Designing a helical minibinder against 4-oxalocrotonate tautomerase

A surface that mixes hydrophobic side chains, charges and exposed backbone poses a chemical problem: a binder must cover the greasy parts without stranding polar groups away from water. The target here was 4-oxalocrotonate tautomerase from Pseudomonadota, and the binder had 64 residues in two helices. All structures and outcomes below were predicted by computation, and none came from an experiment.

Target sequence: MPMIELSFSAGALPEPNLKALLHRATKVLMWWEKIPDTEAARHVAWTFAQEFPEGRLNIGGMGPGKPRYRYTVSTIEGLMDDRAKQGVMRDLVRITLEAEGVPHDHENAARVWCLFNDVPRSNWGIGGVPFAPSGYLSCLSEIQTGADKPVR

Starting binder: SKYEEEKEEYLEDFSYIIEEAYLLKKSEARKEGKSEEEAEKIGVKAAKKAVKELIEAFEEHLKQ

The two are predicted to dock like this:
Amino acid sequence: MPMIELSFSAGALPEPNLKALLHRATKVLMWWEKIPDTEAARHVAWTFAQEFPEGRLNIGGMGPGKPRYRYTVSTIEGLMDDRAKQGVMRDLVRITLEAEGVPHDHENAARVWCLFNDVPRSNWGIGGVPFAPSGYLSCLSEIQTGADKPVR
Amino acid sequence: SKYEEEKEEYLEDFSYIIEEAYLLKKSEARKEGKSEEEAEKIGVKAAKKAVKELIEAFEEHLKQ
Repeated sequence: MPMIELSFSAGALPEPNLKALLHRATKVLMWWEKIPDTEAARHVAWTFAQEFPEGRLNIGGMGPGKPRYRYTVSTIEGLMDDRAKQGVMRDLVRITLEAEGVPHDHENAARVWCLFNDVPRSNWGIGGVPFAPSGYLSCLSEIQTGADKPVR
Repeated sequence: SKYEEEKEEYLEDFSYIIEEAYLLKKSEARKEGKSEEEAEKIGVKAAKKAVKELIEAFEEHLKQ
């Protein structure tokens, strides 16, 4: 259940490029979290984007520089190991620089940062209820045994 | 077995996708004018399909 928040320099990306980037970023996260690319799975993978206008993003306490991108990825603790996180970091840099239309070199790559929040299951609320595996285990048992009700 | 334990853990970790499949298809059926009984059957069918899709994804990732 990935959540991506992208904060970046206003005007860095044309609107179509931003839309494509957010779509690709969702796919990157779903792949590394081992989630199938299905309609239902896409509904639980959320991506937010926030542009910071001139004067609201400082580089070294100064005015604007080249565009900056910060990804903050939140996942349920334990679902992404170090290999998966490194894959996300690498893939997000690549697709971001492609969206900006610049070469993938060290200088450009260094303008894209990626942070991870591993969220304990009990700290991830959905519809007013924390994620609780025991409830979903009952649902899986009922489906496998032919029970008429999924968990709800 | 280790495989069965890992599969059960994987399905548990992503069981919210199963519920979302159920809710999405049930909602679509209601909007199409299906009865509550028909919408429930469509939702349950979608949940079963989501389980199969999750198992396929789990097995695909084992190859990597």

Each step mutated the baseline, the best design so far. Residues belong to the binder unless marked as the target's.

Step 1. L11Y, E20V and E53T together ranked worse. E20 had rested on target A40, H43 and V44, and E53 on target T38, while L11 had no stable partner. The mutant could not be placed reliably, so contacts offered no explanation. The baseline stayed.

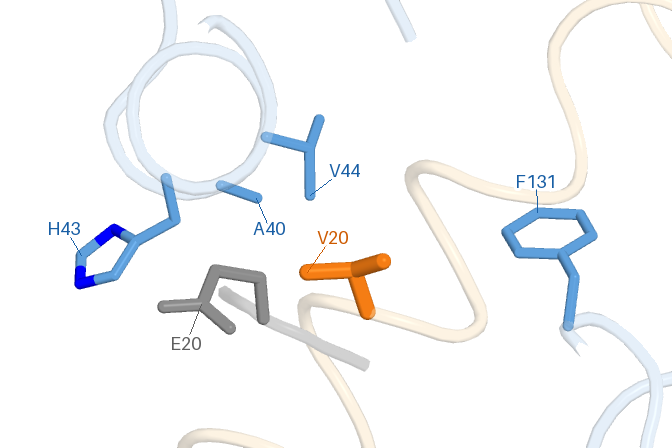
E20V near target A40, H43 and V44, with the old side chain gray, the new one orange and target residues blue. These views use one predicted model apiece and draw its polar contacts as dashes; the text goes by what most predictions agree on, which may be fewer bonds.

Step 2. E12N, D13N and K48F were predicted to be beneficial and were carried forward. In helix 1, position 12 left target P133 and L137 to hydrogen-bond with the backbone of target Y136. N13 replaced a salt bridge to target R121 with a hydrogen bond. In helix 2, K48 had only grazed the target, whereas F48 lay against target L140 and Q144. Hydrophobic burial and the backbone bond may both have helped.

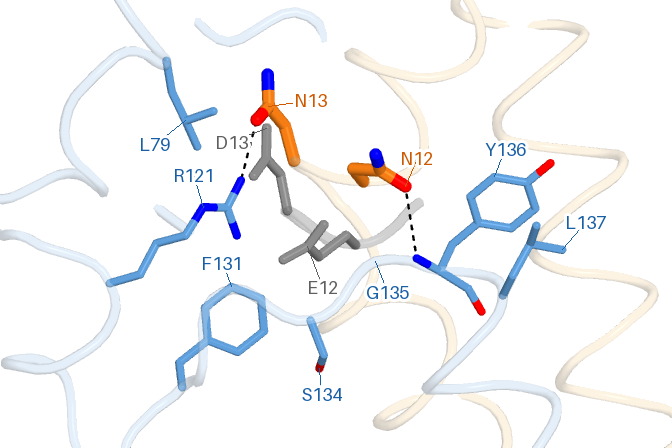
E12N and D13N near target L79, R121, G135 and Y136.

Step 3. The design with F14Y, E19R and E40H was superior by the score and became the baseline. Y14 stayed against target I35 and L79 and added a hydrogen bond to the backbone of target E33. Both glutamates had made little contact, but R19 formed a salt bridge with target E142, and H40 bonded to the backbone of target Q144. Any of these polar links could have contributed.

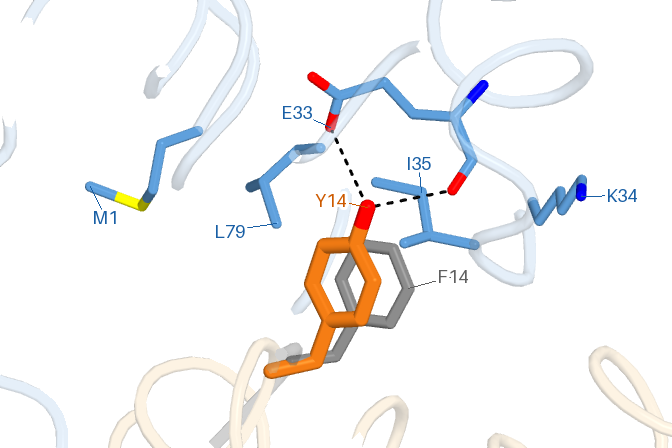
F14Y near target E33, I35 and L79.

Step 4. R19V with L24N was predicted to be deleterious, and both were dropped. V19 still touched target C139 but could not pair with target E142. N24 hydrogen-bonded to target H43 while giving up leucine's contacts with target E39 and A40. One new bond apparently did not repay the lost charge pair and packing.

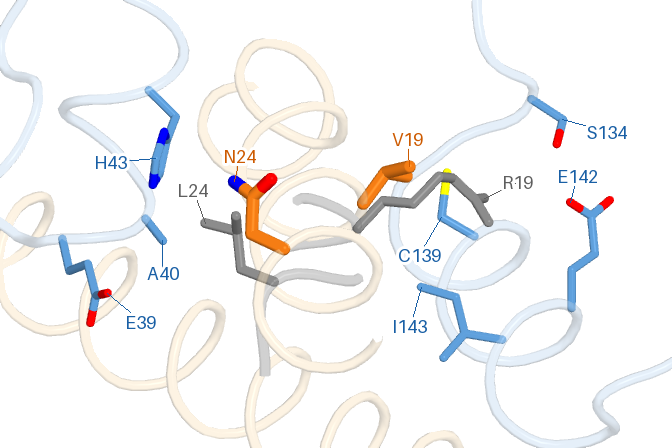
R19V and L24N near target E39, H43, C139 and E142.

Step 5. Combining N12V, I17Y and A47Y gave a design that ranked far worse and was discarded. No dependable pose emerged. Valine could not reproduce the N12 side-chain hydrogen bond, and tyrosine may have crowded either position 17, set among target I35, A40, A41 and V44, or position 47, against target I143.

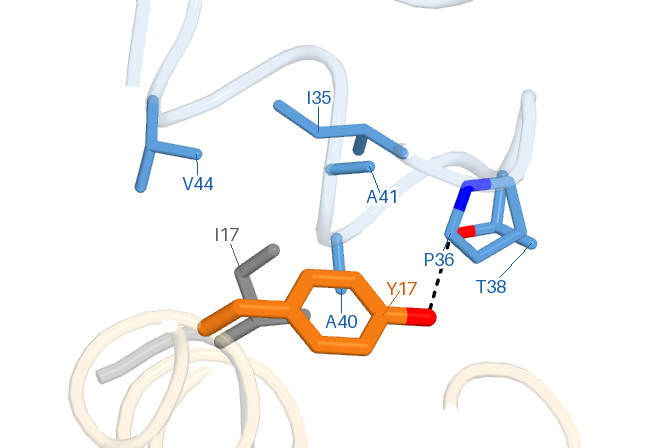
I17Y near target I35, A40, A41 and V44.

Step 6. S15P, Y22W and E28D were predicted to be neutral, leaving the baseline in place. Proline lost serine's bond to the backbone of target S134 but touched target A132. W22 kept target I143 and also reached target D148, while D28 left a negative charge beside target E39. Gains and losses may have cancelled.

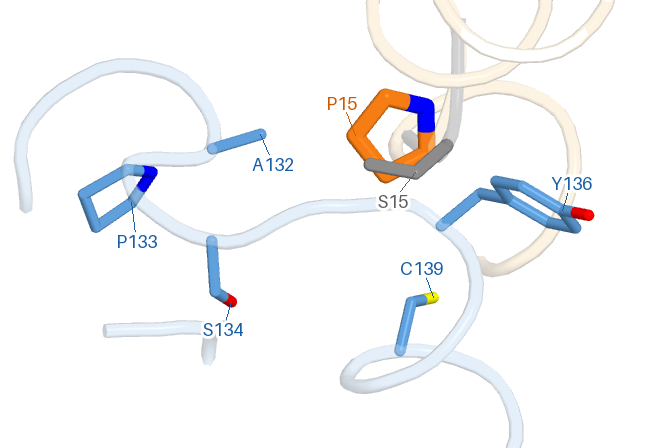
S15P near target A132, S134 and C139.

Step 7. With K25R, H40L and H61V, the design was far inferior by the score and was set aside. R25 preserved the salt bridge to target E39. However, H40 had bonded to the backbone of target Q144 and H61 to that of target W31, and aliphatic side chains could do neither. Losing the histidines seemed the likelier cause.

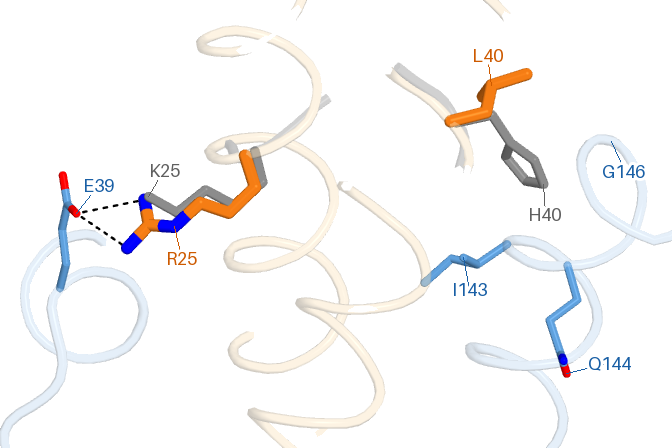
H40L and K25R near target E39, Q144 and G146.

Step 8. R30L and A57V were predicted to be advantageous and entered the baseline. Position 30 had no lasting target contact before or after. A57 had touched only target P36, whereas V57 also covered target K34 and I35. Fuller packing on this loop was a plausible cause, though an indirect effect of L30 was not excluded.

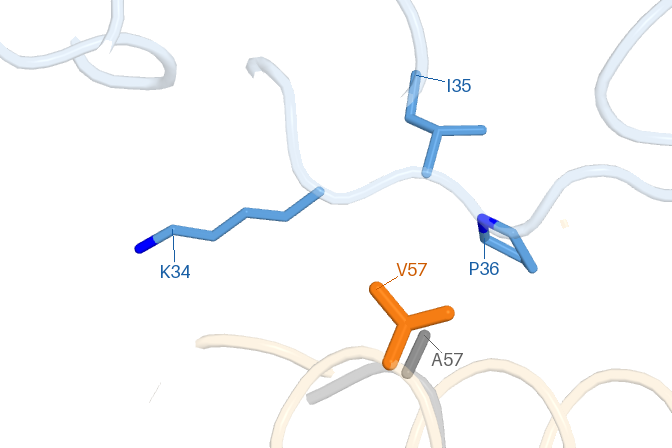
A57V near target K34, I35 and P36.

Step 9. S15T, E20M and S27G left the ranking about the same and were not adopted. T15 stayed on target Y136 and C139 without the bond to the target S134 backbone. M20 kept target A40 and exchanged target V44 for H43. Position 27 remained outside the interface.

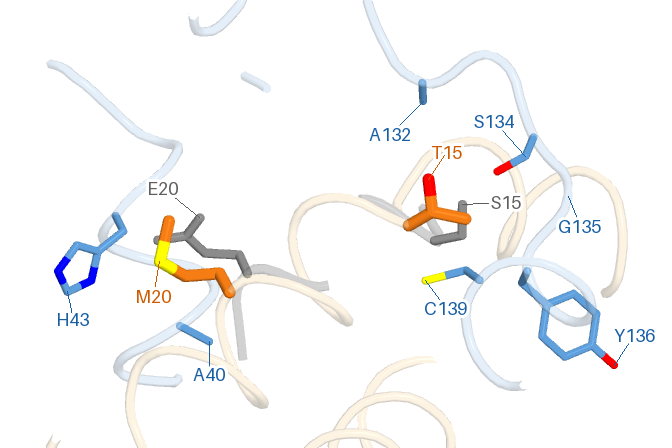
S15T and E20M near target A40, H43, Y136 and C139.

Step 10. S15T, S27G and E28K were predicted to be tolerated, without a clear gain, so the baseline held. T15 and G27 behaved as before. K28 turned a like-charge encounter with target E39 into a salt bridge, but K25 lost its own bridge to that residue.

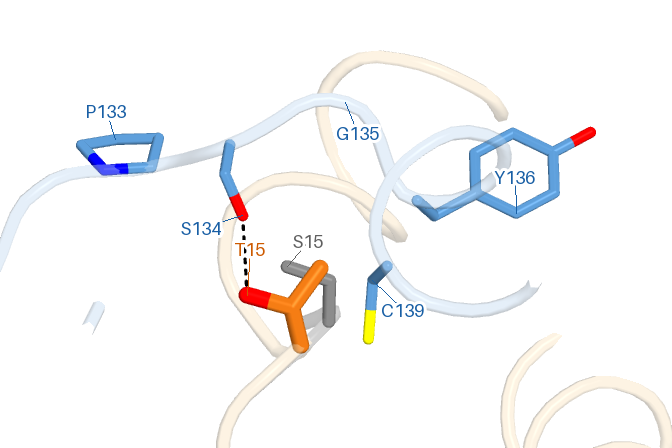
S15T near target S134, Y136 and C139.

Step 11. E28K with K41E ranked level with the baseline and was not kept. Position 41 had no regular partner in either form. K28 again displaced K25 at target E39, suggesting that a second lysine merely relocated the salt bridge.

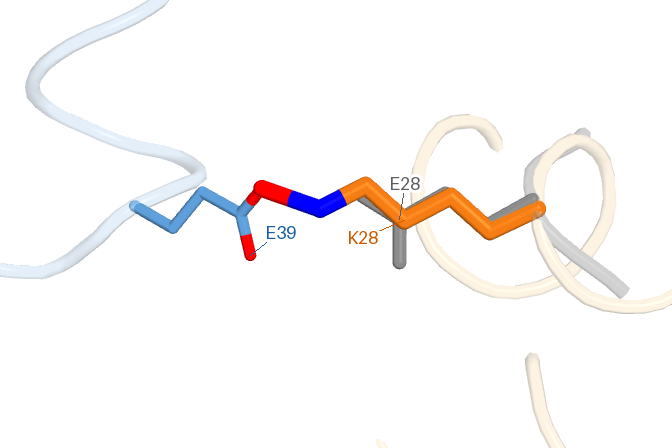
E28K near target E39.

Step 12. N12I, Y16F and F48V were predicted to be severely damaging and were rejected. I12 touched target P133 and Y136 but lost the backbone hydrogen bond. F16 lacked the hydroxyl that had bonded to the backbone of target M1, and V48 fell short of target L140 and Q144. Each loss was a credible cause.

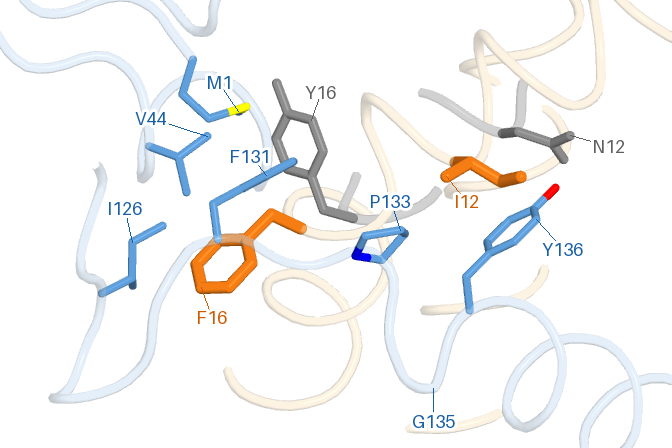
Y16F and N12I near target M1, V44, P133 and Y136.

Step 13. Together, S15T, E20M and E28K ranked better and became the baseline. T15 now hydrogen-bonded to target S134 itself, M20 lay on target A40 and H43, and Y14 gained a bond to the target E33 side chain. K28 made no persistent contact but removed a negative charge near target E39. Each mutation had appeared in neutral steps, so the benefit may have depended on the combination.

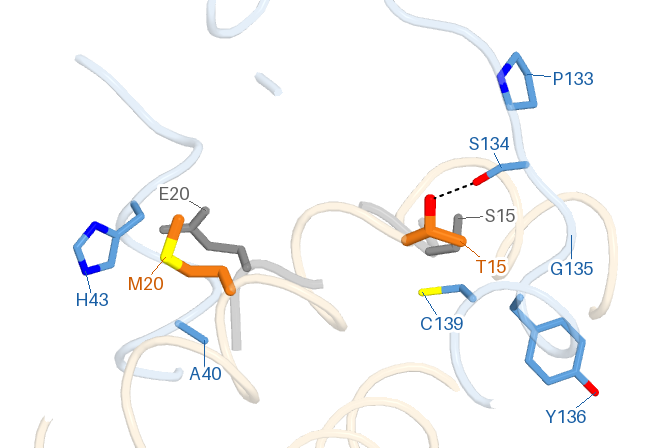
S15T and E20M near target A40, H43, S134 and Y136.

Step 14. The combination R19V, V51W and H61Q ranked far worse and was discarded. V19 again forfeited the bridge to target E142. Position 51 moved from target L140 to Y136 as the bulkier tryptophan, and Q61 lost both packing and hydrogen bonding with target W31. The losses at 19 and 61 echoed steps 4 and 7, though neither was isolated.

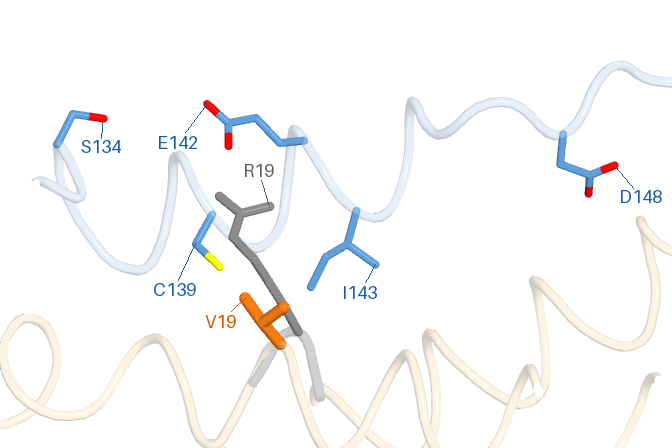
R19V near target C139, E142 and I143.

Step 15. Y10F, I17V and F48Y were inferior by the score, and the baseline remained. F10 still touched target K34 but no longer bonded to its backbone. V17 kept target A41 and V44 and added A40, while Y48 added a hydrogen bond to target Q144. The missing hydroxyl at position 10 was the most visible suspect.

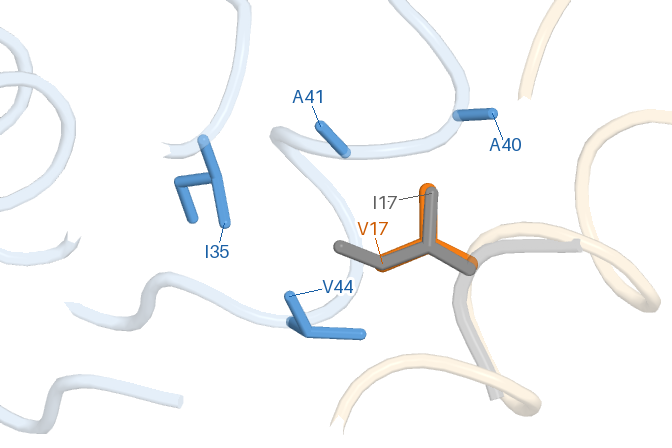
I17V near target A40, A41 and V44.

Step 16. Y22E, E53D and V57R were predicted to be strongly deleterious and were dropped. E22 abandoned target I143 for a hydrogen bond to target Y136, D53 stayed on target P36, and R57 reached the backbone of target W31. The binder shifted, and E8 and L11 lost target Y136. The new bonds probably did not offset the disturbed fit.

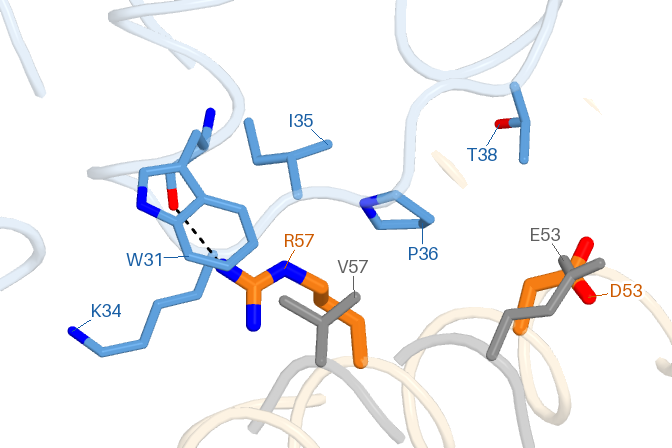
V57R and E53D near target W31, K34 and P36.

The best design came from step 13 and retained the mutations of steps 2, 3 and 8. It ranked far better than the start, with a confidently predicted interface.

Final binder: SKYEEEKEEYLNNYTYIIRMAYLLKKSKALKEGKSEEEAHKIGVKAAFKAVKELIEVFEEHLKQ

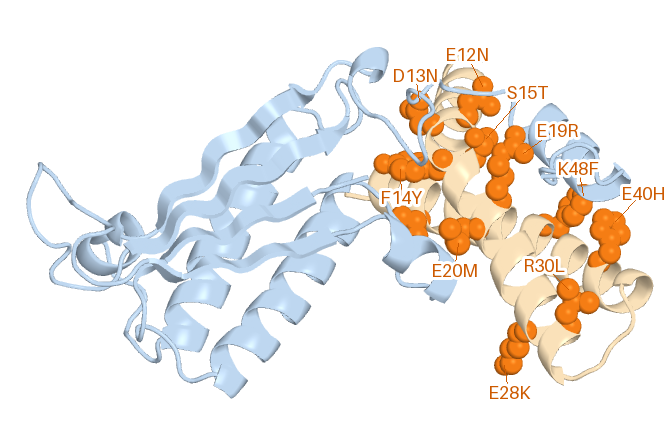
The final complex, with the target pale blue, the binder pale orange and side chains that differ from the start as orange spheres.

The predictions favored polar side chains that could reach the target's backbone: Y10 at target K34, N12 at target Y136, Y14 at target E33, H40 at target Q144 and H61 at target W31. They also favored N13 beside target R121 and a positive R19 opposite target E142. Hydrophobic packing came from Y16 and I17 around target V44, M20 and L24 at target A40 and H43, Y22 at target I143, F48 and V51 at target L140, and V57 on the target's K34–P36 loop. Positions 15 and 28 appeared more permissive.

Because mutations came in groups, the cautions remained inferences. The predictions argued against aliphatic residues at 12, 19, 40 and 61, removing the hydroxyl at 10, shrinking 48, adding bulk at 17, 47 or 51, and placing charges at 22 or 57.